Designing a minibinder for an Entotheonella PIN domain protein

The target is a PIN domain-containing protein from Entotheonella.

Target sequence: MRSLVVDASVAIKWFNPAEALAEYANLIRADYAHGHIALVVPVFWDYEIANGLNKAVARGDLNSEQGREAVCLILAVQATRVPLPSPVESYELSQRFQRSVYDSWYVALAQQIDGEFWTADRKLYNALQGQLPFVRWLGDYQSAASVSGTTEGDSP

Starting binder sequence: MSLLEKVKELAEKYADSDDIEELEKEVEKIAEEEGNPGNAPWLLYIVTALIDLIKAARRREEKQ

Co-folded model of the target and the binder:
């Protein structure tokens, strides 16, 4: 079973249908629901999603009440929350790639669990994709069913 | 009962059900009770997300 790390740019799309690429985030959620993937996230993930929802309210995608309810529902998500392996490693990644320490913690977590990091942050993806093949762009996501050749061999 | 509690109860109820039409009716009723019937599409969106997350949590518990 694949282990995925998703950041706030992905998870916010579960609660805001006006977000671009929401259909791809929803494929990840469906694969999670069906037991095809594990979701592992850093302990600060909830706060980064809440900040993203606050921005969605500020730009009018959601009203204030919708934002509040969405934030409360993040707390109900039971994805595995883990502490990061080392703040020093995250700092060194930040210096190497000129990204925030928080962005680098997602990368460090994915390395630690030998998993994939899926993001919808174009600047973050562009900074990393050439050197870190486990960093993936949300728009490239394919459901587990569409990737399985054996179950699709008889279908047109 | 708060909106959050209504949404969570509804998602728990429909995590084992395929009756999408009845789910939609219950979401519309909640939106009307809250004085905002135009909110029903958003409520359905987040209830659908929460149903998936509940299914995932239940699979994790069954594995233990």
């Amino acid at each position: 079973m694949r282990s995925l790390v998703v950041d706030a740019s992905v998870a916010i799309k579960w609660f805001n249908p006006a977000e671009a690429l929401a259909e791809y985030a929803n494929l990840i959620r469906a694969d999670y629901a069906h037991g095809h993937i594990a979701l592992v996230v850093p302990v600060f993930w909830d706060y980064e999603i809440a900040n993203g929802l606050n921005k969605a309210v500020a730009r009018g995608d959601l009203n204030s009440e919708q934002g509040r309810e969405a934030v409360c529902l993040i707390l109900a998500v039971q994805a595995t929350r883990v502490p990061l392996p080392s703040p020093v490693e995250s700092y060194e990644l930040s210096q190497r790639f000129q990204r925030s320490v928080y962005d680098s913690w997602y990368v460090a977590l994915a390395q630690q669990i030998d998993g994939e990091f899926w993001t919808a942050d174009r600047k973050l993806y562009n900074a990393l994709q050439g050197q870190l093949p486990f960093v993936r762009w949300l728009g490239d996501y394919q459901s587990a069913a569409s990737v399985s050749g054996t179950t699709e061999g008889d279908s047109p | 009962m708060s909106l959050l509690e209504k949404v969570k109860e509804l998602a728990e109820k429909y995590a084992d059900s395929d009756d999408i039409e009845e789910l939609e009716k219950e979401v519309e009723k909640i939106a009307e009770e809250e004085g905002n019937p135009g909110n029903a599409p958003w409520l359905l969106y987040i209830v659908t997300a929460l149903i998936d997350l509940i299914k995932a949590a239940r699979r994790r518990e069954e594995k233990q």

All structures here are computed, as is every verdict on whether a change helps, harms or leaves binding alone; nothing is measured.

What does S2T do to the starting binder? It outperforms the start in silico and becomes the current lead. Neither serine nor threonine at this loop position makes steady contact with the target. The binder's L53 gains a contact with target A76, but the contacts do not show how a distant threonine would cause that.

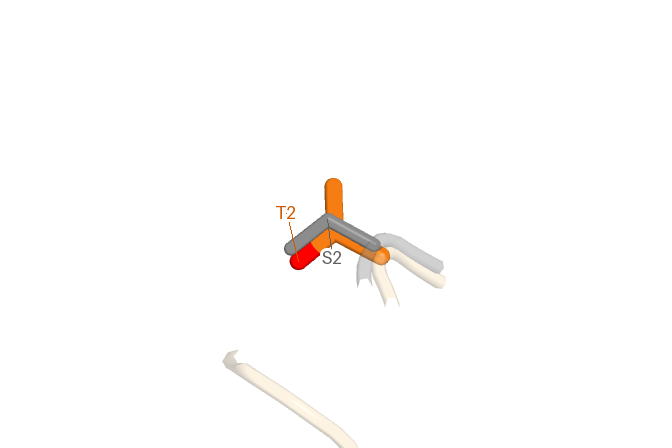
The S2T change, with the old side chain gray and the new one orange; target residues, blue in these close-ups, are too distant to appear here. Dashes in these pictures mark polar contacts in a single prediction; some don't hold up in repeat predictions, and the text doesn't count them.

How does the binder respond to D52S? It underperforms the current lead by a wide margin in silico. In the binder's third helix, D52 rests against target R29 and A33 and forms a salt bridge with R29. With serine, no reliable complex is predicted. Losing the negative charge that pairs with the arginine is a likely cause, and D52 stays.

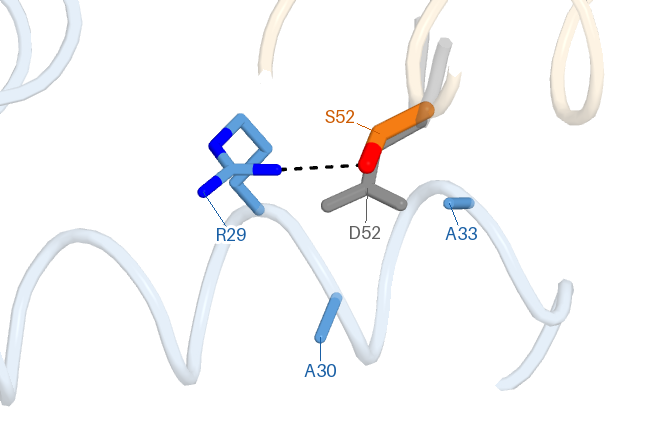
D52S beside target R29, A30 and A33.

What happens with L3F, in the binder's first helix? The variant falls far behind in silico and is dropped. Phenylalanine touches target E69 just as leucine does, while binder W42 loses its own contact with E69. The larger ring may disturb the local packing, though so small a shift hardly explains the size of the setback.

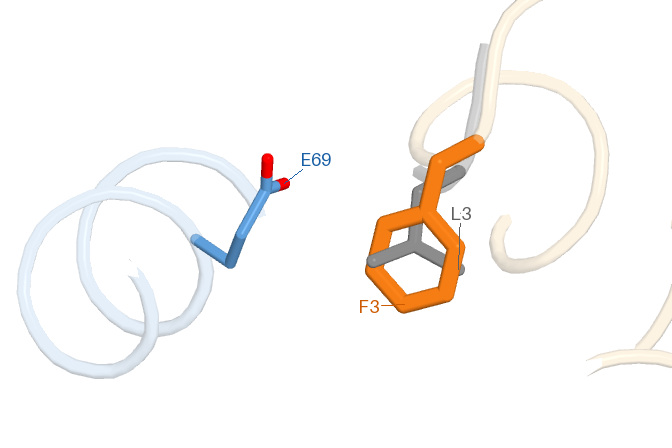
L3F next to target E69.

And L53W, in the third helix? This step outperforms the current lead in silico and takes its place. Leucine lies against target Y32, A76 and V77. Tryptophan keeps Y32 and V77, gives up A76, and reaches target W14, R29, L39 and Q78. A broad aromatic ring seems to fill this largely nonpolar pocket more fully, even though binder I46 lets go of target L73 and binder K55 of target A33.

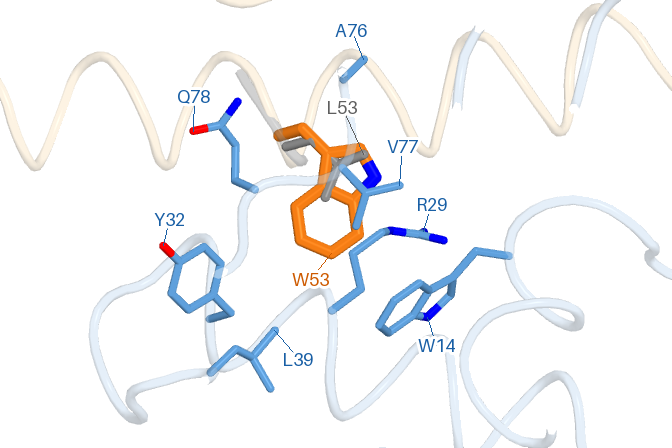
L53W among target W14, R29, Y32, L39, A76, V77 and Q78.

Where does E9A leave the design? It performs about the same in silico, so E9 is retained. This first-helix position has no lasting contact with the target as either glutamate or alanine, which fits the indifference to its charge.

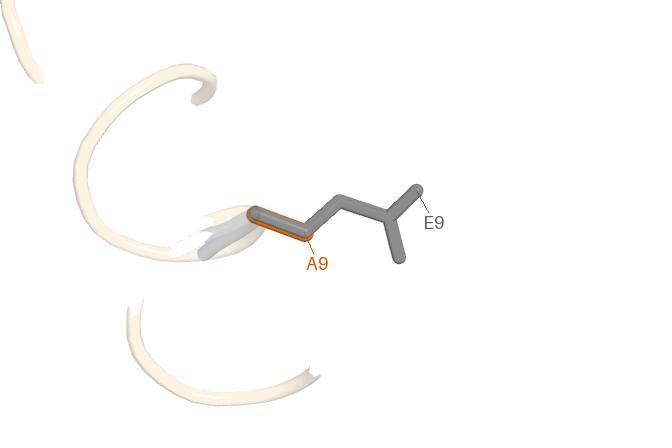
E9A, with no target residue near enough to show.

What comes of A49P? In silico it underperforms badly and is discarded. Proline sits against target R29 as alanine does, and binder I46 regains target L73. However, binder Y45 loses its hydrogen bond to target N26, and binder R59 slips off target H34. Proline cannot donate a backbone hydrogen bond, so it probably distorts the third helix, on which these residues sit.

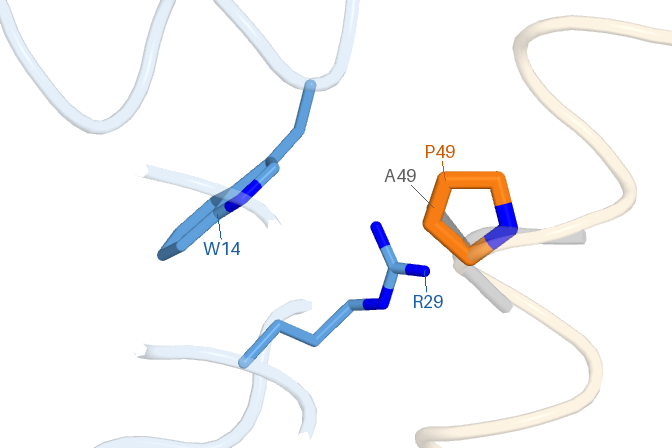
A49P facing target W14 and R29.

How does D52S fare now that the binder carries W53? It plainly underperforms the current lead in silico, and aspartate stays. This time a complex is predicted, with serine touching target R29 and hydrogen-bonding to it. The salt bridge and the contact with target A33 are gone, suggesting that a neutral hydrogen bond is an incomplete substitute for the charge pair.

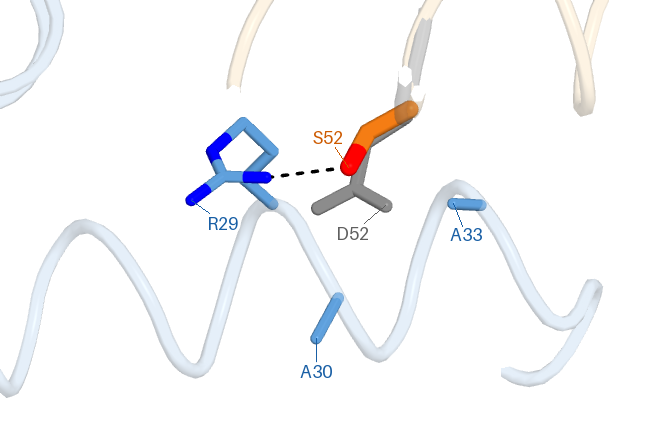
D52S in the W53 binder, with target R29, A30 and A33.

What is the effect of E34L+I46T+A57H+R60K? The combination underperforms severely in silico and is set aside. In the current lead, binder E34 has no steady contact, I46 lies against target F15, A57 grazes target Q78, and R60 hydrogen-bonds to target Y32. The variant yields no dependable complex to compare. Putting a smaller, more polar threonine beside F15 could be costly, but no single change can be blamed.

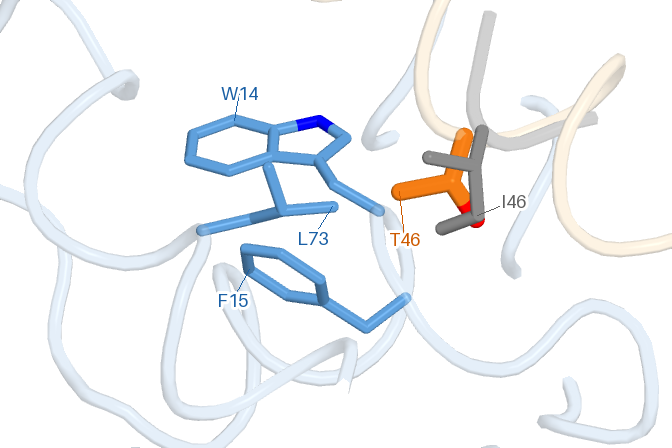
The I46T change from this step, near target W14, F15 and L73.

What about E34D+A49Q+L50R+D52V? It too trails far behind in silico and is not kept. Binder E34 holds no steady contact, A49 and D52 both meet target R29, and L50 brushes target L73 and A76. No convincing arrangement is predicted after the changes. Together they remove the salt bridge, enlarge position 49 and put a charge near nonpolar residues, any of which might contribute.

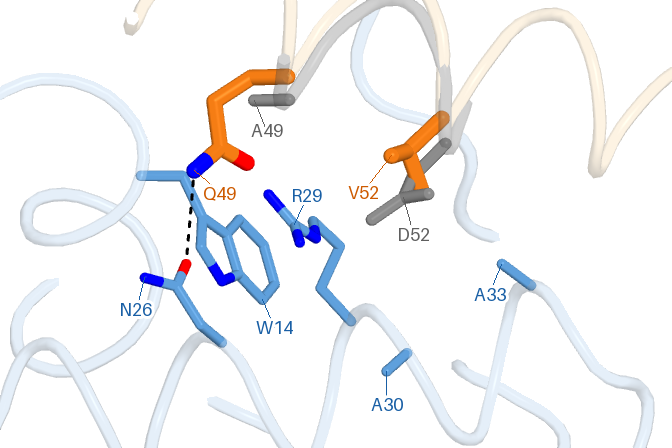
A49Q and D52V with target W14, N26, R29, A30 and A33.

How does E24R+T48N+W53F+R60Q compare? It outperforms the current lead in silico, and all four changes carry forward. Binder position 24 still has no steady contact, and position 48 still only skims target R29. Phenylalanine at 53 keeps target W14, R29, Y32 and V77, trading L39 and Q78 for F15 and A76. Glutamine at 60 preserves the hydrogen bond to target Y32 and adds one to the backbone of Q78, while binder K55 returns to target A33. A snugger ring and the added hydrogen bond are plausible reasons, but this step cannot separate them.

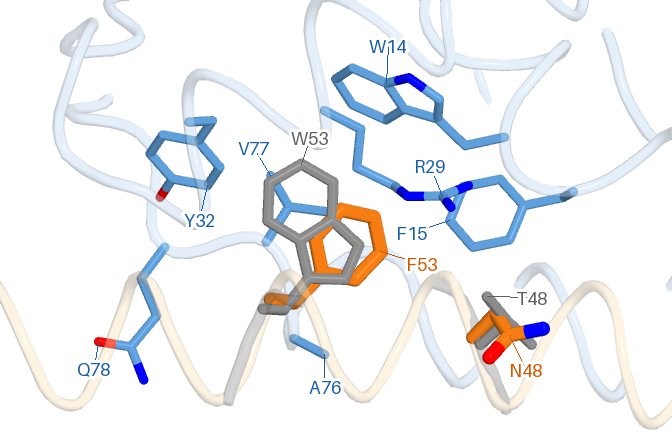
W53F and T48N with target W14, F15, R29, Y32, A76, V77 and Q78.

What follows from Y45H+A49E+F53Y+R59K? The result underperforms heavily in silico, leaving the current lead in place. Binder Y45 normally lies along target W14 to P17 and hydrogen-bonds to N26 and the K13 backbone. Binder A49 meets target R29, F53 fills its pocket, and R59 touches target H34 and bonds to the A33 backbone. With all these sites altered, no trustworthy complex emerges, and the responsible change cannot be identified.

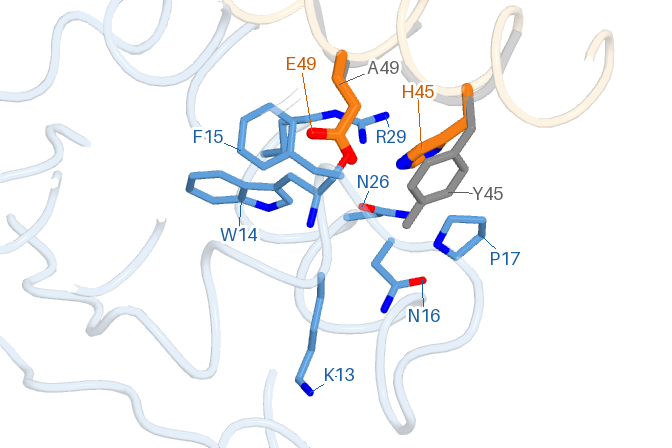
Y45H and A49E, laid onto the earlier design's pose, with target K13, W14, F15, N16, P17, N26 and R29.

Does N36D make a difference? The two designs are roughly level in silico, and N36 remains. This binder loop residue makes no steady target contact in either form, so the added charge has no evident partner.

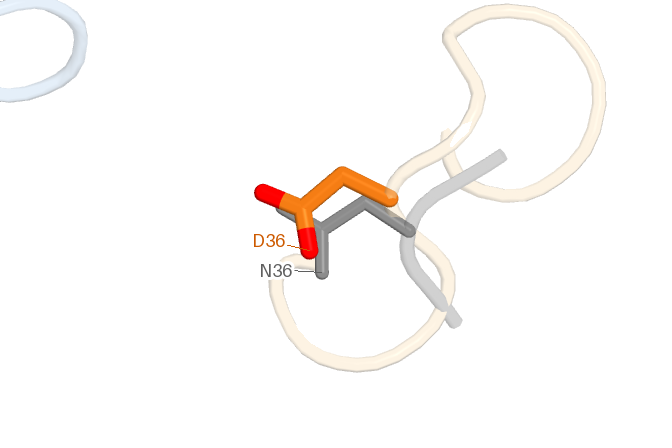
N36D, with no target residue close enough to draw.

What does Y45K do on its own? It underperforms sharply in silico and is not adopted. Lysine keeps the hydrogen bond to the target's K13 backbone and the contact with P17, but loses W14, F15, N16 and the hydrogen bond to N26. Binder F53 also parts from target F15. A slender, flexible chain apparently cannot cover the surface that the tyrosine ring does.

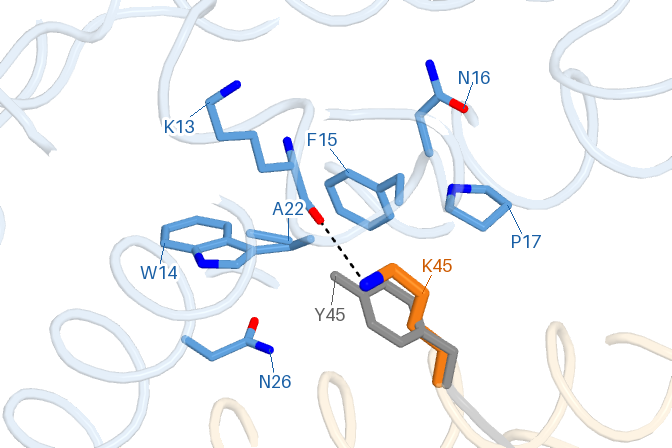
Y45K beside target K13, W14, F15, N16, P17, A22 and N26.

How does L50V turn out? It about matches the current lead in silico, so leucine stays. Both binder side chains rest on target L73, suggesting that a somewhat smaller nonpolar residue is sufficient here.

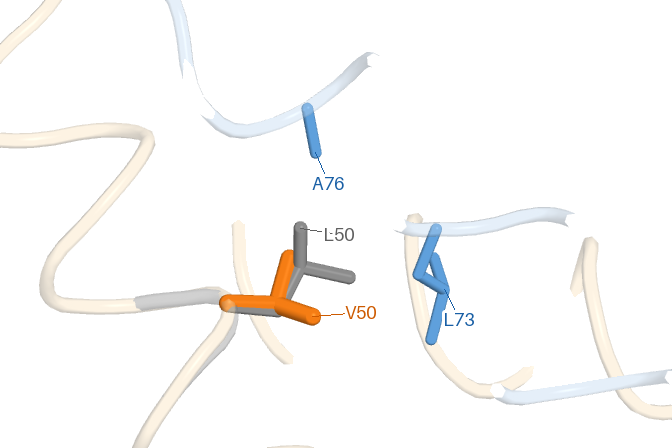
L50V near target L73 and A76.

And N48D? Performance in silico is essentially unchanged, and N48 is kept. A negative charge near target R29 might be expected to attract it, but both asparagine and aspartate make only glancing contact, and no salt bridge appears.

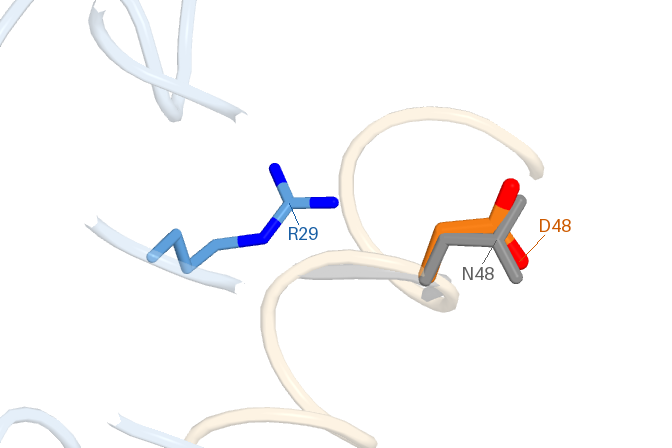
N48D alongside target R29.

What happens with N39L+Y45F+Q60G+K63F? This step greatly underperforms in silico and is dropped. Leucine at binder position 39 touches target Q66 but cannot hydrogen-bond to it as asparagine does. Phenylalanine at 45 keeps the packing on target W14 to P17 but, lacking a hydroxyl, loses the bonds to K13 and N26. Glycine at 60 gives up target Y32 and Q78, and position 63 loses a faint touch on target M1. The collective loss of hydrogen bonds may explain the result, though each change's share is unknown.

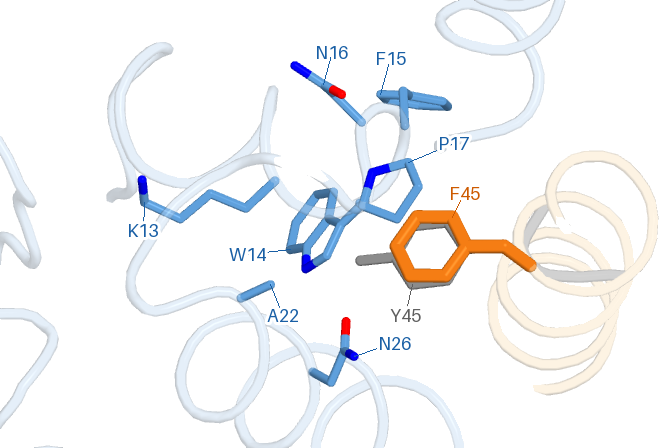
The Y45F change from this step, with target K13, W14, F15, N16, P17, A22 and N26.

Where does A49H lead? It underperforms by a large margin in silico, so alanine stays. Histidine keeps the contact with target R29, hydrogen-bonds to it and reaches target W14. Elsewhere, binder L3 gains target L73, and binder L4 trades target C72 for L75 and A76. Binder N39 loses its bond to target Q66, and binder W42 leaves target P17. The bulkier side chain seems to shift the whole binder, costing more than its new contacts provide.

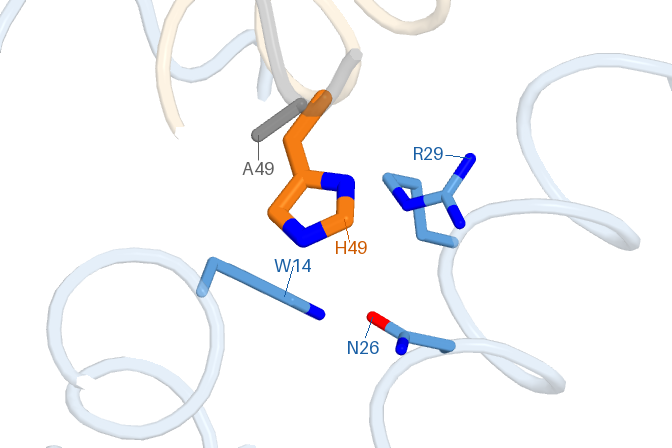
A49H against target W14, N26 and R29.

The best design overall carries S2T+E24R+T48N+L53F+R60Q relative to the start. It far outperforms the starting binder in silico, and its interface is predicted with confidence.

Final binder sequence: MTLLEKVKELAEKYADSDDIEELRKEVEKIAEEEGNPGNAPWLLYIVNALIDFIKAARRQEEKQ

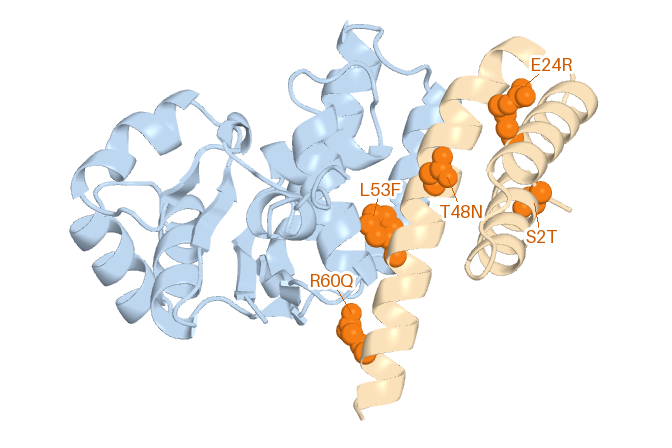
The final complex, with the target pale blue, the binder pale orange and side chains that differ from the start as orange spheres.

For this target, the predictions favor an interface carried mainly by the binder's third helix. They prefer an aromatic ring at position 53, in the pocket around target W14, Y32 and V77. They also favor tyrosine at 45, whose ring covers target W14 to P17 while it hydrogen-bonds to K13 and N26, and aspartate at 52 to pair with target R29. Position 49 appears to need a small, helix-friendly residue such as alanine, while 50 accepts leucine or valine.

The modelled interface also uses binder W42 against target P17, L62, Q66 and E69, and nonpolar L4 and I46 against target L73. Binder N39, R59 and Q60 supply hydrogen bonds, though none of these supporting residues is tested alone. The predictions argue against proline or bulk at 49, lysine at 45, serine at 52 and phenylalanine at 3, and show little effect from the charge changes tried at 9, 36 and 48.